The target is a lipocalin-like domain-containing protein from Cytophagia.

Target sequence: MVKWQLIEMAGNMSDVPPQKGEDMSWQEYYTLQPDSTFTKVRKTDKKMVASGRYAFVKIEDEQYVEFTYDSPNEIIGSCYAEAKETLRLVNGKMFGTWQACDGPGLTYERVTVNCEE

Starting minibinder: NEEEESEEELIRKMEKYLKKIRKLLAKIQASDDKEEKRKLAEEAWHNFILFLQAYRRARRKNYPSSSEIVSKLYRKYRFFVRALQRFAEELQ

Modelled complex:
């Protein structure tokens, strides 16, 4: 089981510094299971949960993870019309690609969790 | 110092990705098959991601001699992003 915690939000406004920690507009994490399923949790004034399957893919020698949701939902952050997200994996971090269509820049960090499954 | 790609190489990558995007958009417009359109749109999206990575690397280098070329390529990218977004709305 692997957890990815949202640690930084970059806005689309020029010269506005990224939000971190409790200053972020919401809190969010993914939990990835060995059976290729995942859960995404977003916390605002309420808790929103979505799930689906994930796969690691390599595009031109760069590592990505593709999340395919079981159904459309309000916590998907993607330029795609389909219930799908693609995030770039680099050095223990995961970067959203929603910025390609002016979404926020989202950075996640791998969190150490108890590994006794 | 992971930014070893030359300015010339980054520009060639940006041009390559835009060319692929243009061809994919043309195929989407010519298709009558909704599932084929979805697959083509996904491939186009991967090229948008790759373009943006090359663009960001070029911008970090901030070469004055190529600034106009990079900006022109980004405006073309933005035009194609809007085109794909309109198509994606039709798929829903």
């Amino acid at each position: 089981m692997v957890k990815w915690q949202l640690i930084e939000m970059a806005g689309n406004m020029s010269d506005v510094p990224p939000q971190k920690g409790e200053d972020m507009s919401w809190q969010e994490y993914y939990t990835l299971q060995p059976d290729s399923t995942f859960t995404k949790v977003r916390k605002t004034d309420k808790k929103m949960v979505a799930s689906g399957r994930y796969a690691f893919v390599k595009i031109e020698d760069e590592q990505y993870v593709e999340f395919t949701y079981d159904s459309p939902n309000e916590i998907i952050g993607s330029c795609y019309a389909e219930a799908k997200e693609t995030l770039r994996l680099v050095n223990g971090k995961m970067f959203g690609t929603w910025q390609a269509c002016d979404g926020p820049g989202l950075t996640y960090e791998r969190v150490t969790v108890n590994c006794e499954e | 110092n992971e930014e070893e790609e030359s300015e010339e190489e980054l520009i060639r990558k940006m041009e390559k990705y835009l060319k692929k995007i243009r061809k994919l958009l043309a195929k989407i417009q010519a298709s009558d098959d909704k599932e084929e359109k979805r697959k083509l749109a996904e491939e186009a999206w991967h090229n948008f991601i790759l373009f943006l990575q090359a663009y960001r690397r070029a911008r970090r280098k901030n070469y004055p001699s190529s600034s106009e070329i990079v900006s022109k390529l980004y405006r073309k990218y933005r035009f194609f992003v809007r085109a794909l977004q309109r198509f994606a709305e039709e798929l829903q």

Every structure and effect on binding described here comes from computation, not experiment.

## Mutant 1: E43Y/V81E

Both positions are helical: the binder's E43 has no lasting contact with the target, while V81 rests against target C101. The pair is flagged for a possible affinity loss. The mutant has no reliably modelled pose, so neither mutation can be singled out, and the starting sequence remains the working design.

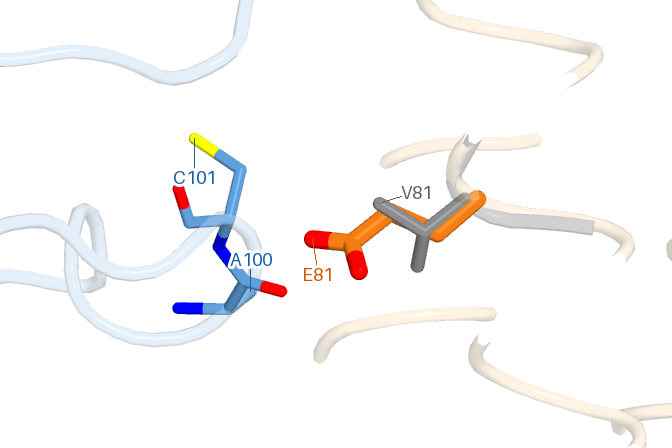
V81E, overlaid on the earlier design's pose near target A100 and C101, with the old side chain gray, the new one orange and target residues blue. In every panel, a dashed line is a polar contact in that particular model; the text follows the consensus of the predictions, so the two can differ.

## Mutant 2: Q53L

Q53, on the binder's second helix, lies against target R88 and hydrogen-bonds to it. At a quick pass, the prediction is that leucine helps binding. L53 nestles against target E62 and R88, and covering the hydrocarbon stems of these charged side chains may be worth more than an exposed hydrogen bond. Q53L joins the working design.

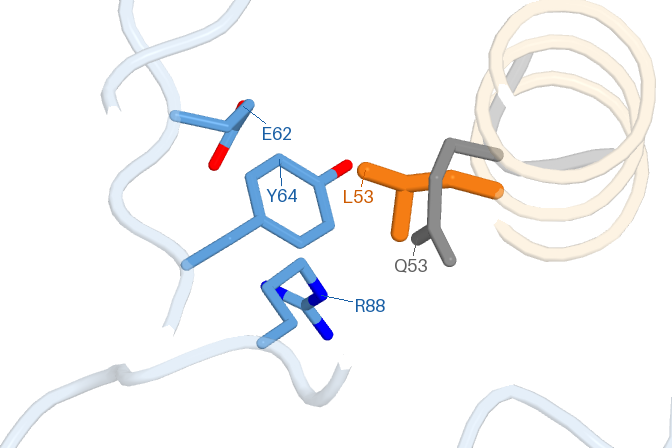
Q53L with target E62, Y64 and R88.

## Mutant 3: L53T/Y77R/R78T

Besides replacing the new leucine, this mutant changes the third helix, where Y77 hydrogen-bonds to the backbone of target A100 and R78 forms a salt bridge with target D102. The model says it renders the binder less potent at binding the target. No dependable pose emerges to show which change matters, and the mutant is set aside.

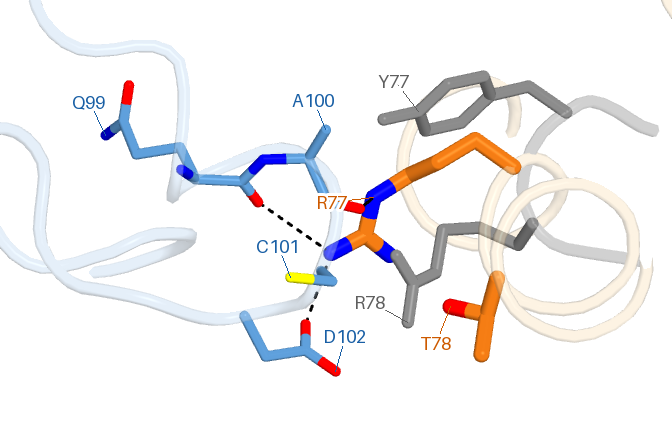
Y77R and R78T with target Q99, A100, C101 and D102.

## Mutant 4: H46E/L52F/R56Q

On the second helix, H46 currently touches and hydrogen-bonds to target Y80, L52 leans on target Q99, and R56 hydrogen-bonds to that same glutamine. Under this variant, interaction with the target is predicted to be favoured.

F52 reaches both Q99 and A100 of the target, Q56 only brushes Q99, and E46 sits near the like charge of target E66. The larger ring is a plausible source of the gain, but nothing isolates it. All three mutations carry forward.

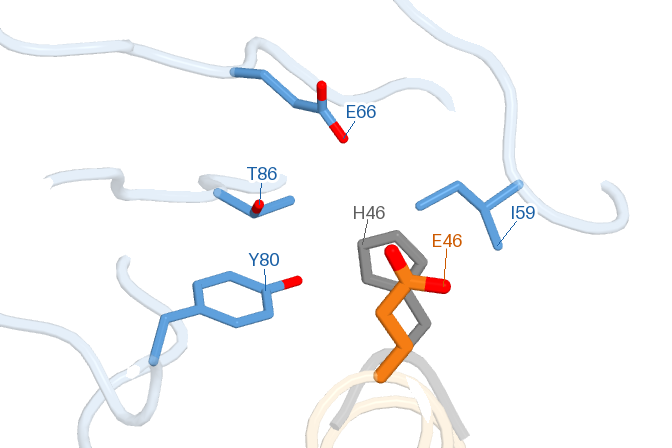
H46E with target I59, E66, Y80 and T86.

## Mutant 5: F52L/L53Y/R78A

F52 covers target Q99 and A100, L53 meets target E62 and R88, and R78 pairs with target D102. The flag here is for a possible large affinity loss. With no trustworthy pose, the cause stays open, and the working design is unchanged.

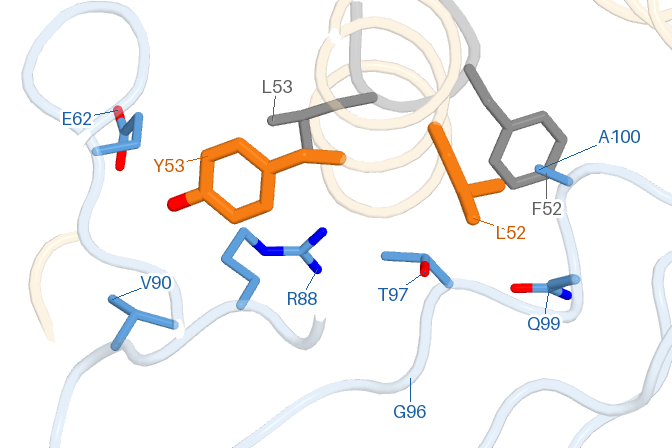
F52L and L53Y with target E62, R88, T97, Q99 and A100.

## Mutant 6: W45Y

W45, on the second helix, lies against target loop residues C79, Y80 and C101 and hydrogen-bonds to the C79 backbone. The swap looks binding-neutral in the model. Y45 still touches C79 and hydrogen-bonds to target T97 instead, apparently an even trade between aromatic donors. The working design keeps tryptophan.

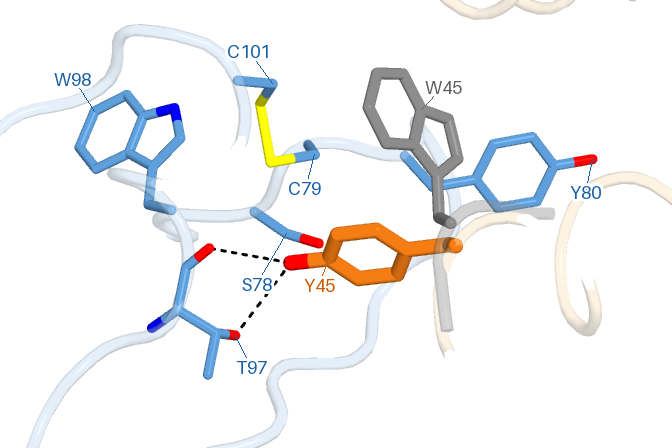
W45Y with target C79, Y80, T97 and C101.

## Mutant 7: Y17I/I49V

Y17, on the first helix, grazes target E60, and I49, on the second, sits against target T97. Changing both is predicted to render the binder far less potent at binding.

V49 still reaches T97, but I17 loses touch with the target. The binder also gives up the salt bridge from K16 to target E60 and the contact from L53 to target E62. Smaller side chains may loosen this edge of the interface, though their effects cannot be separated. Neither is kept.

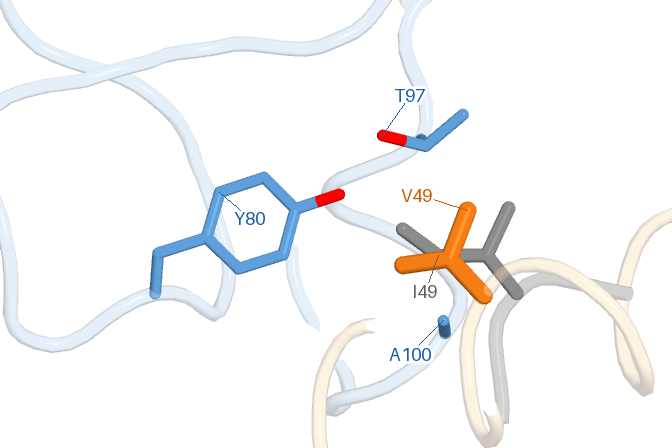
I49V with target Y80, T97 and A100.

## Mutant 8: E42N

E42, on the second helix, touches target Y80 and forms a salt bridge with target K84, but also lies near the negative target E82. With asparagine, the modelled interaction is favoured.

N42 gives up the salt bridge, keeps Y80, and hydrogen-bonds to E82 and the backbone of target A81. The likely benefit is that a neutral amide can donate hydrogen bonds where the acid met repulsion. E42N enters the working design.

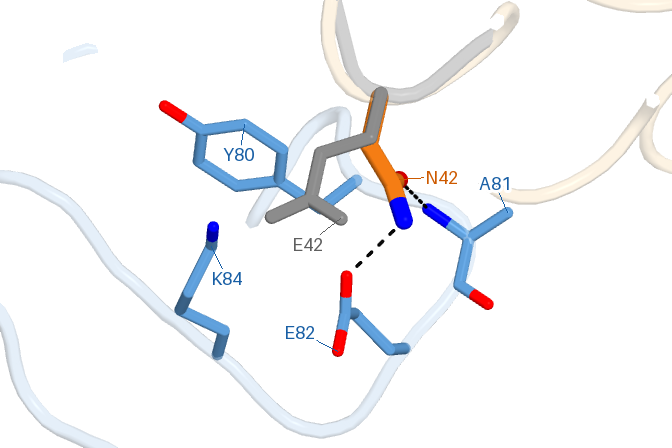
E42N with target Y80, A81, E82 and K84.

## Mutant 9: Q85N

Q85 reaches from the third helix to hydrogen-bond with the backbone of target C101. Shortening it raises a flag for possible affinity loss. N85 makes no persistent contact, probably because its amide falls short, so glutamine stays.

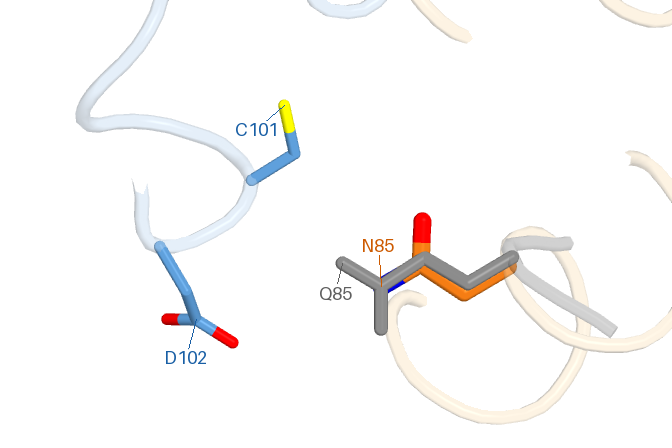
Q85N with target C101 and D102.

## Mutant 10: Y77M

Y77 offers its hydroxyl to the backbone of target A100. The computed verdict is that methionine hurts binding badly. M77 only skims A100, and the loss of the hydrogen bond, perhaps along with the rigid ring that positions it, is the likely cost. Tyrosine stays.

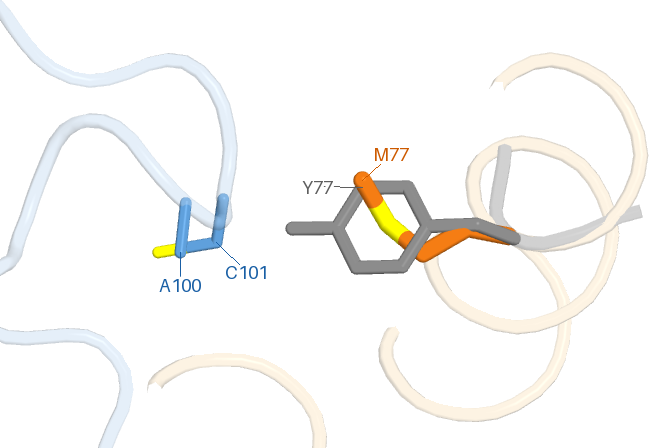
Y77M with target A100 and C101.

## Mutant 11: N42E/W45Y/F52L

N42 hydrogen-bonds to target A81 and E82, W45 lies along the target's C79 loop, and F52 covers target Q99 and A100. Together, these mutations are expected to leave the binder much less potent at binding.

E42 regains target K84 but again faces the charge of E82. Y45 hydrogen-bonds to target T97, and L52 keeps the same partners as phenylalanine. Undoing the helpful E42N probably contributes, though the other changes may too. None is kept.

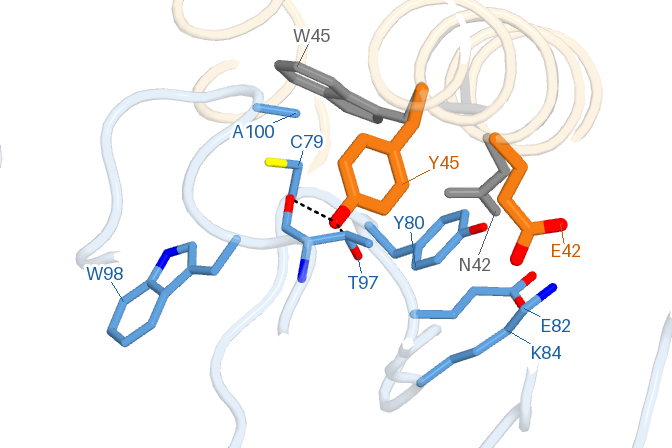
W45Y and N42E with target C79, Y80, E82, K84 and T97.

## Mutant 12: R38E

R38, on the second helix, forms a salt bridge with target E82. Under the charge reversal, interaction is predicted to be disfavoured. E38 has no stable contact, as one would expect of an acid facing another acid. Arginine remains.

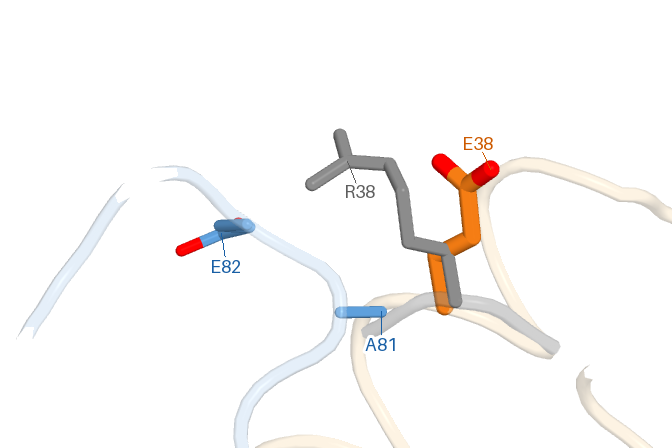
R38E with target A81 and E82.

## Mutant 13: N42D/Q56K/R78E

N42 hydrogen-bonds to target A81 and E82, Q56 currently does so to target Q99, and R78 pairs with target D102. This trio is flagged for a possible drop in affinity.

D42 keeps the A81 backbone bond but puts a negative charge beside E82, K56 hardly reaches Q99, and E78 loses D102. Any of these could contribute, and the working design stands.

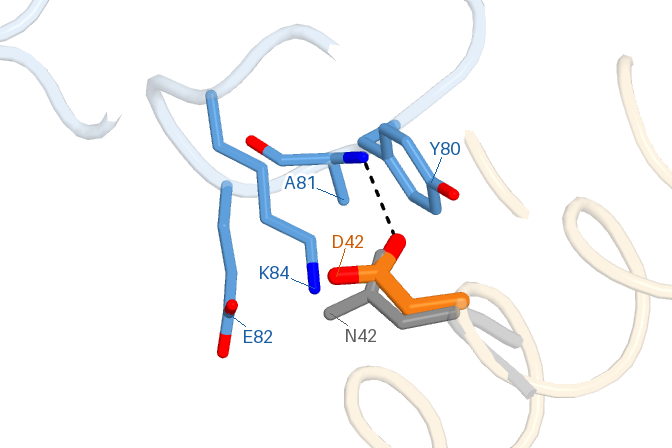
N42D with target Y80, A81, E82 and K84.

## Mutant 14: R78E

Here only R78, the salt-bridge partner of target D102, changes. On its own, the mutation seems to hurt predicted binding. E78 finds no lasting partner, suggesting that this spot suits a positive charge. That could be enough to explain the previous mutant, leaving the effects of N42D and Q56K uncertain. R78 stays.

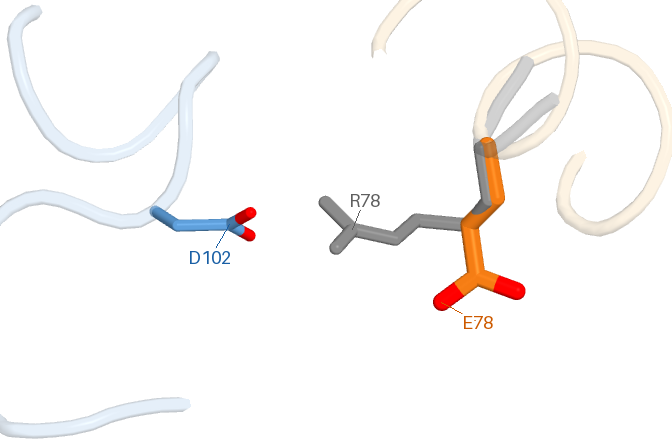
R78E with target D102.

## Mutant 15: L50Q/V81I

L50, on the second helix, rests against target I59 and E60, and V81 against target C101. The pair renders the binder far less potent in the binding prediction.

I81 still touches C101, whereas Q50 trades its contacts for a hydrogen bond to target Y64, and L53 slips off target E62. Losing nonpolar cover over I59 and E60 is a plausible cause, but V81I cannot be cleared. Both are dropped.

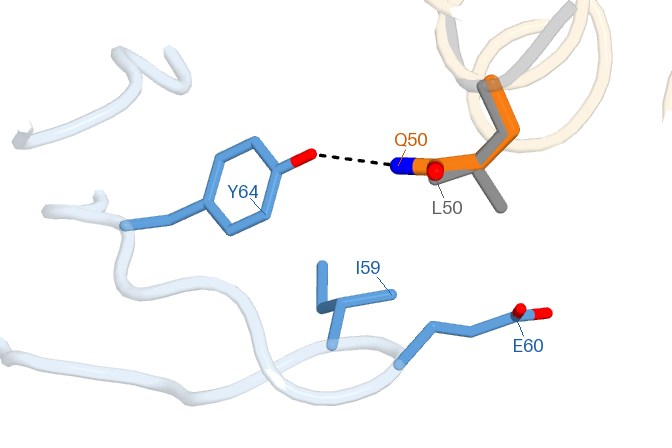
L50Q with target I59, E60 and Y64.

## Mutant 16: Q85M

Q85 hydrogen-bonds to the backbone of target C101, and methionine offers similar length without the amide. Under this variant, the computed interaction is disfavoured. M85 merely brushes target C101 and D102. Taken with Q85N, this suggests the position needs both reach and a hydrogen-bonding tip, so Q85 remains.

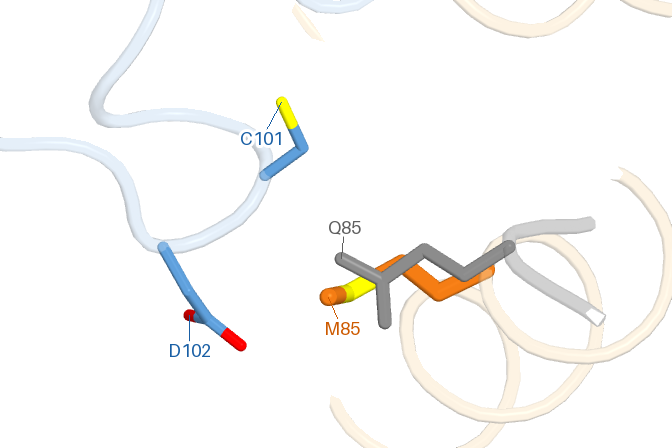
Q85M with target C101 and D102.

## Mutant 17: N42H/E46Q/L50V

N42 hydrogen-bonds to target A81 and E82, E46 now touches target I59, and L50 meets both I59 and target E60. The flag reads as a possible no-op for affinity.

H42 hydrogen-bonds to target E66 and E82, Q46 keeps I59, and V50 retains only E60. Elsewhere, W45 and Q85 lose their bonds to the target backbone. Gains and losses may cancel, and the working design does not change.

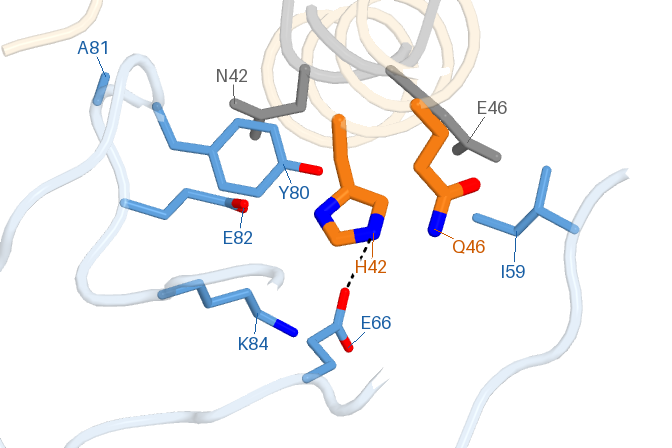
N42H and E46Q with target I59, E66, Y80, E82 and K84.

## Mutant 18: W45Y/A88V

W45 lies against target C79, Y80 and C101, while the binder's A88, on the third helix, has no regular contact. At a quick pass, the pair is predicted to help binding greatly.

Y45 keeps those partners, adds target S78, and hydrogen-bonds to the backbone of both C79 and target T97. V88 lightly touches the target loop from C79 to A81. Since W45Y alone was neutral in an earlier background, valine may help seat the tyrosine, but A88V is never tested alone. Both join the working design.

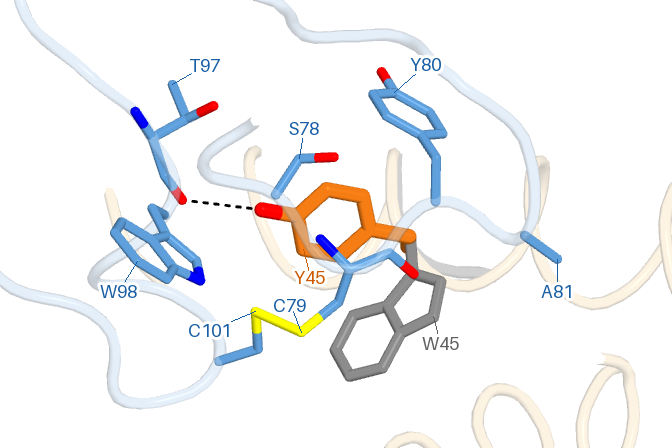
W45Y with target S78, C79, Y80, T97 and C101.

## Mutant 19: Y45E

Y45 fits among target S78, C79, Y80, T97 and C101. Glutamate is expected to render the binder far less potent at binding.

E45 hydrogen-bonds to the backbone of target C79 and A81 but loses S78, T97 and C101. The binder's N42 also loses its bonds to target A81 and E82. A flexible acid seems a poor substitute for an aromatic ring here, and Y45 stays.

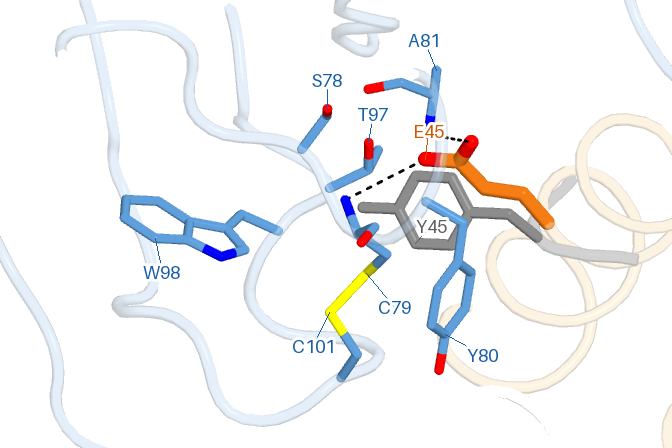
Y45E with target S78, C79, Y80, A81, T97 and C101.

## What this target wants

The best design overall is mutant 18, carrying E42N/W45Y/H46E/L52F/Q53L/R56Q/A88V. It has a confidently modelled interface and is predicted to bind far better than the start.

Final sequence: NEEEESEEELIRKMEKYLKKIRKLLAKIQASDDKEEKRKLANEAYENFILFFLAYQRARRKNYPSSSEIVSKLYRKYRFFVRALQRFVEELQ

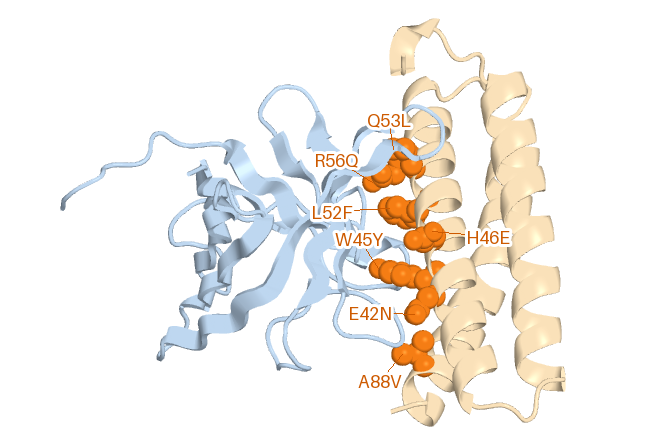
The final complex, with the target pale blue, the binder pale orange and side chains that differ from the start as orange spheres.

The predictions favour an interface built on the binder's second helix. They prefer an aromatic hydrogen-bond donor at 45, in the best design a tyrosine paired with V88, and a neutral donor such as asparagine at 42, facing target A81 and E82. Leucine suits position 53, against target E62 and R88. I49, L50 and F52 supply further nonpolar contact, though their individual worth is less certain.

On the third helix, the models favour Y77 and Q85 for reaching the backbone of target A100 and C101, and R78 for pairing with target D102. Positive side chains also suit the target's other acids: R38 lies near E82, while K16 and R57 pair with E60 and E62.

The predictions argue against glutamate at binder positions 38, 42, 45 and 78, and against removing the hydrogen-bonding groups at 77 and 85 or shortening the latter. Acids are not ruled out everywhere, since E46 pairs with target K84 in the final model despite lying near target E66.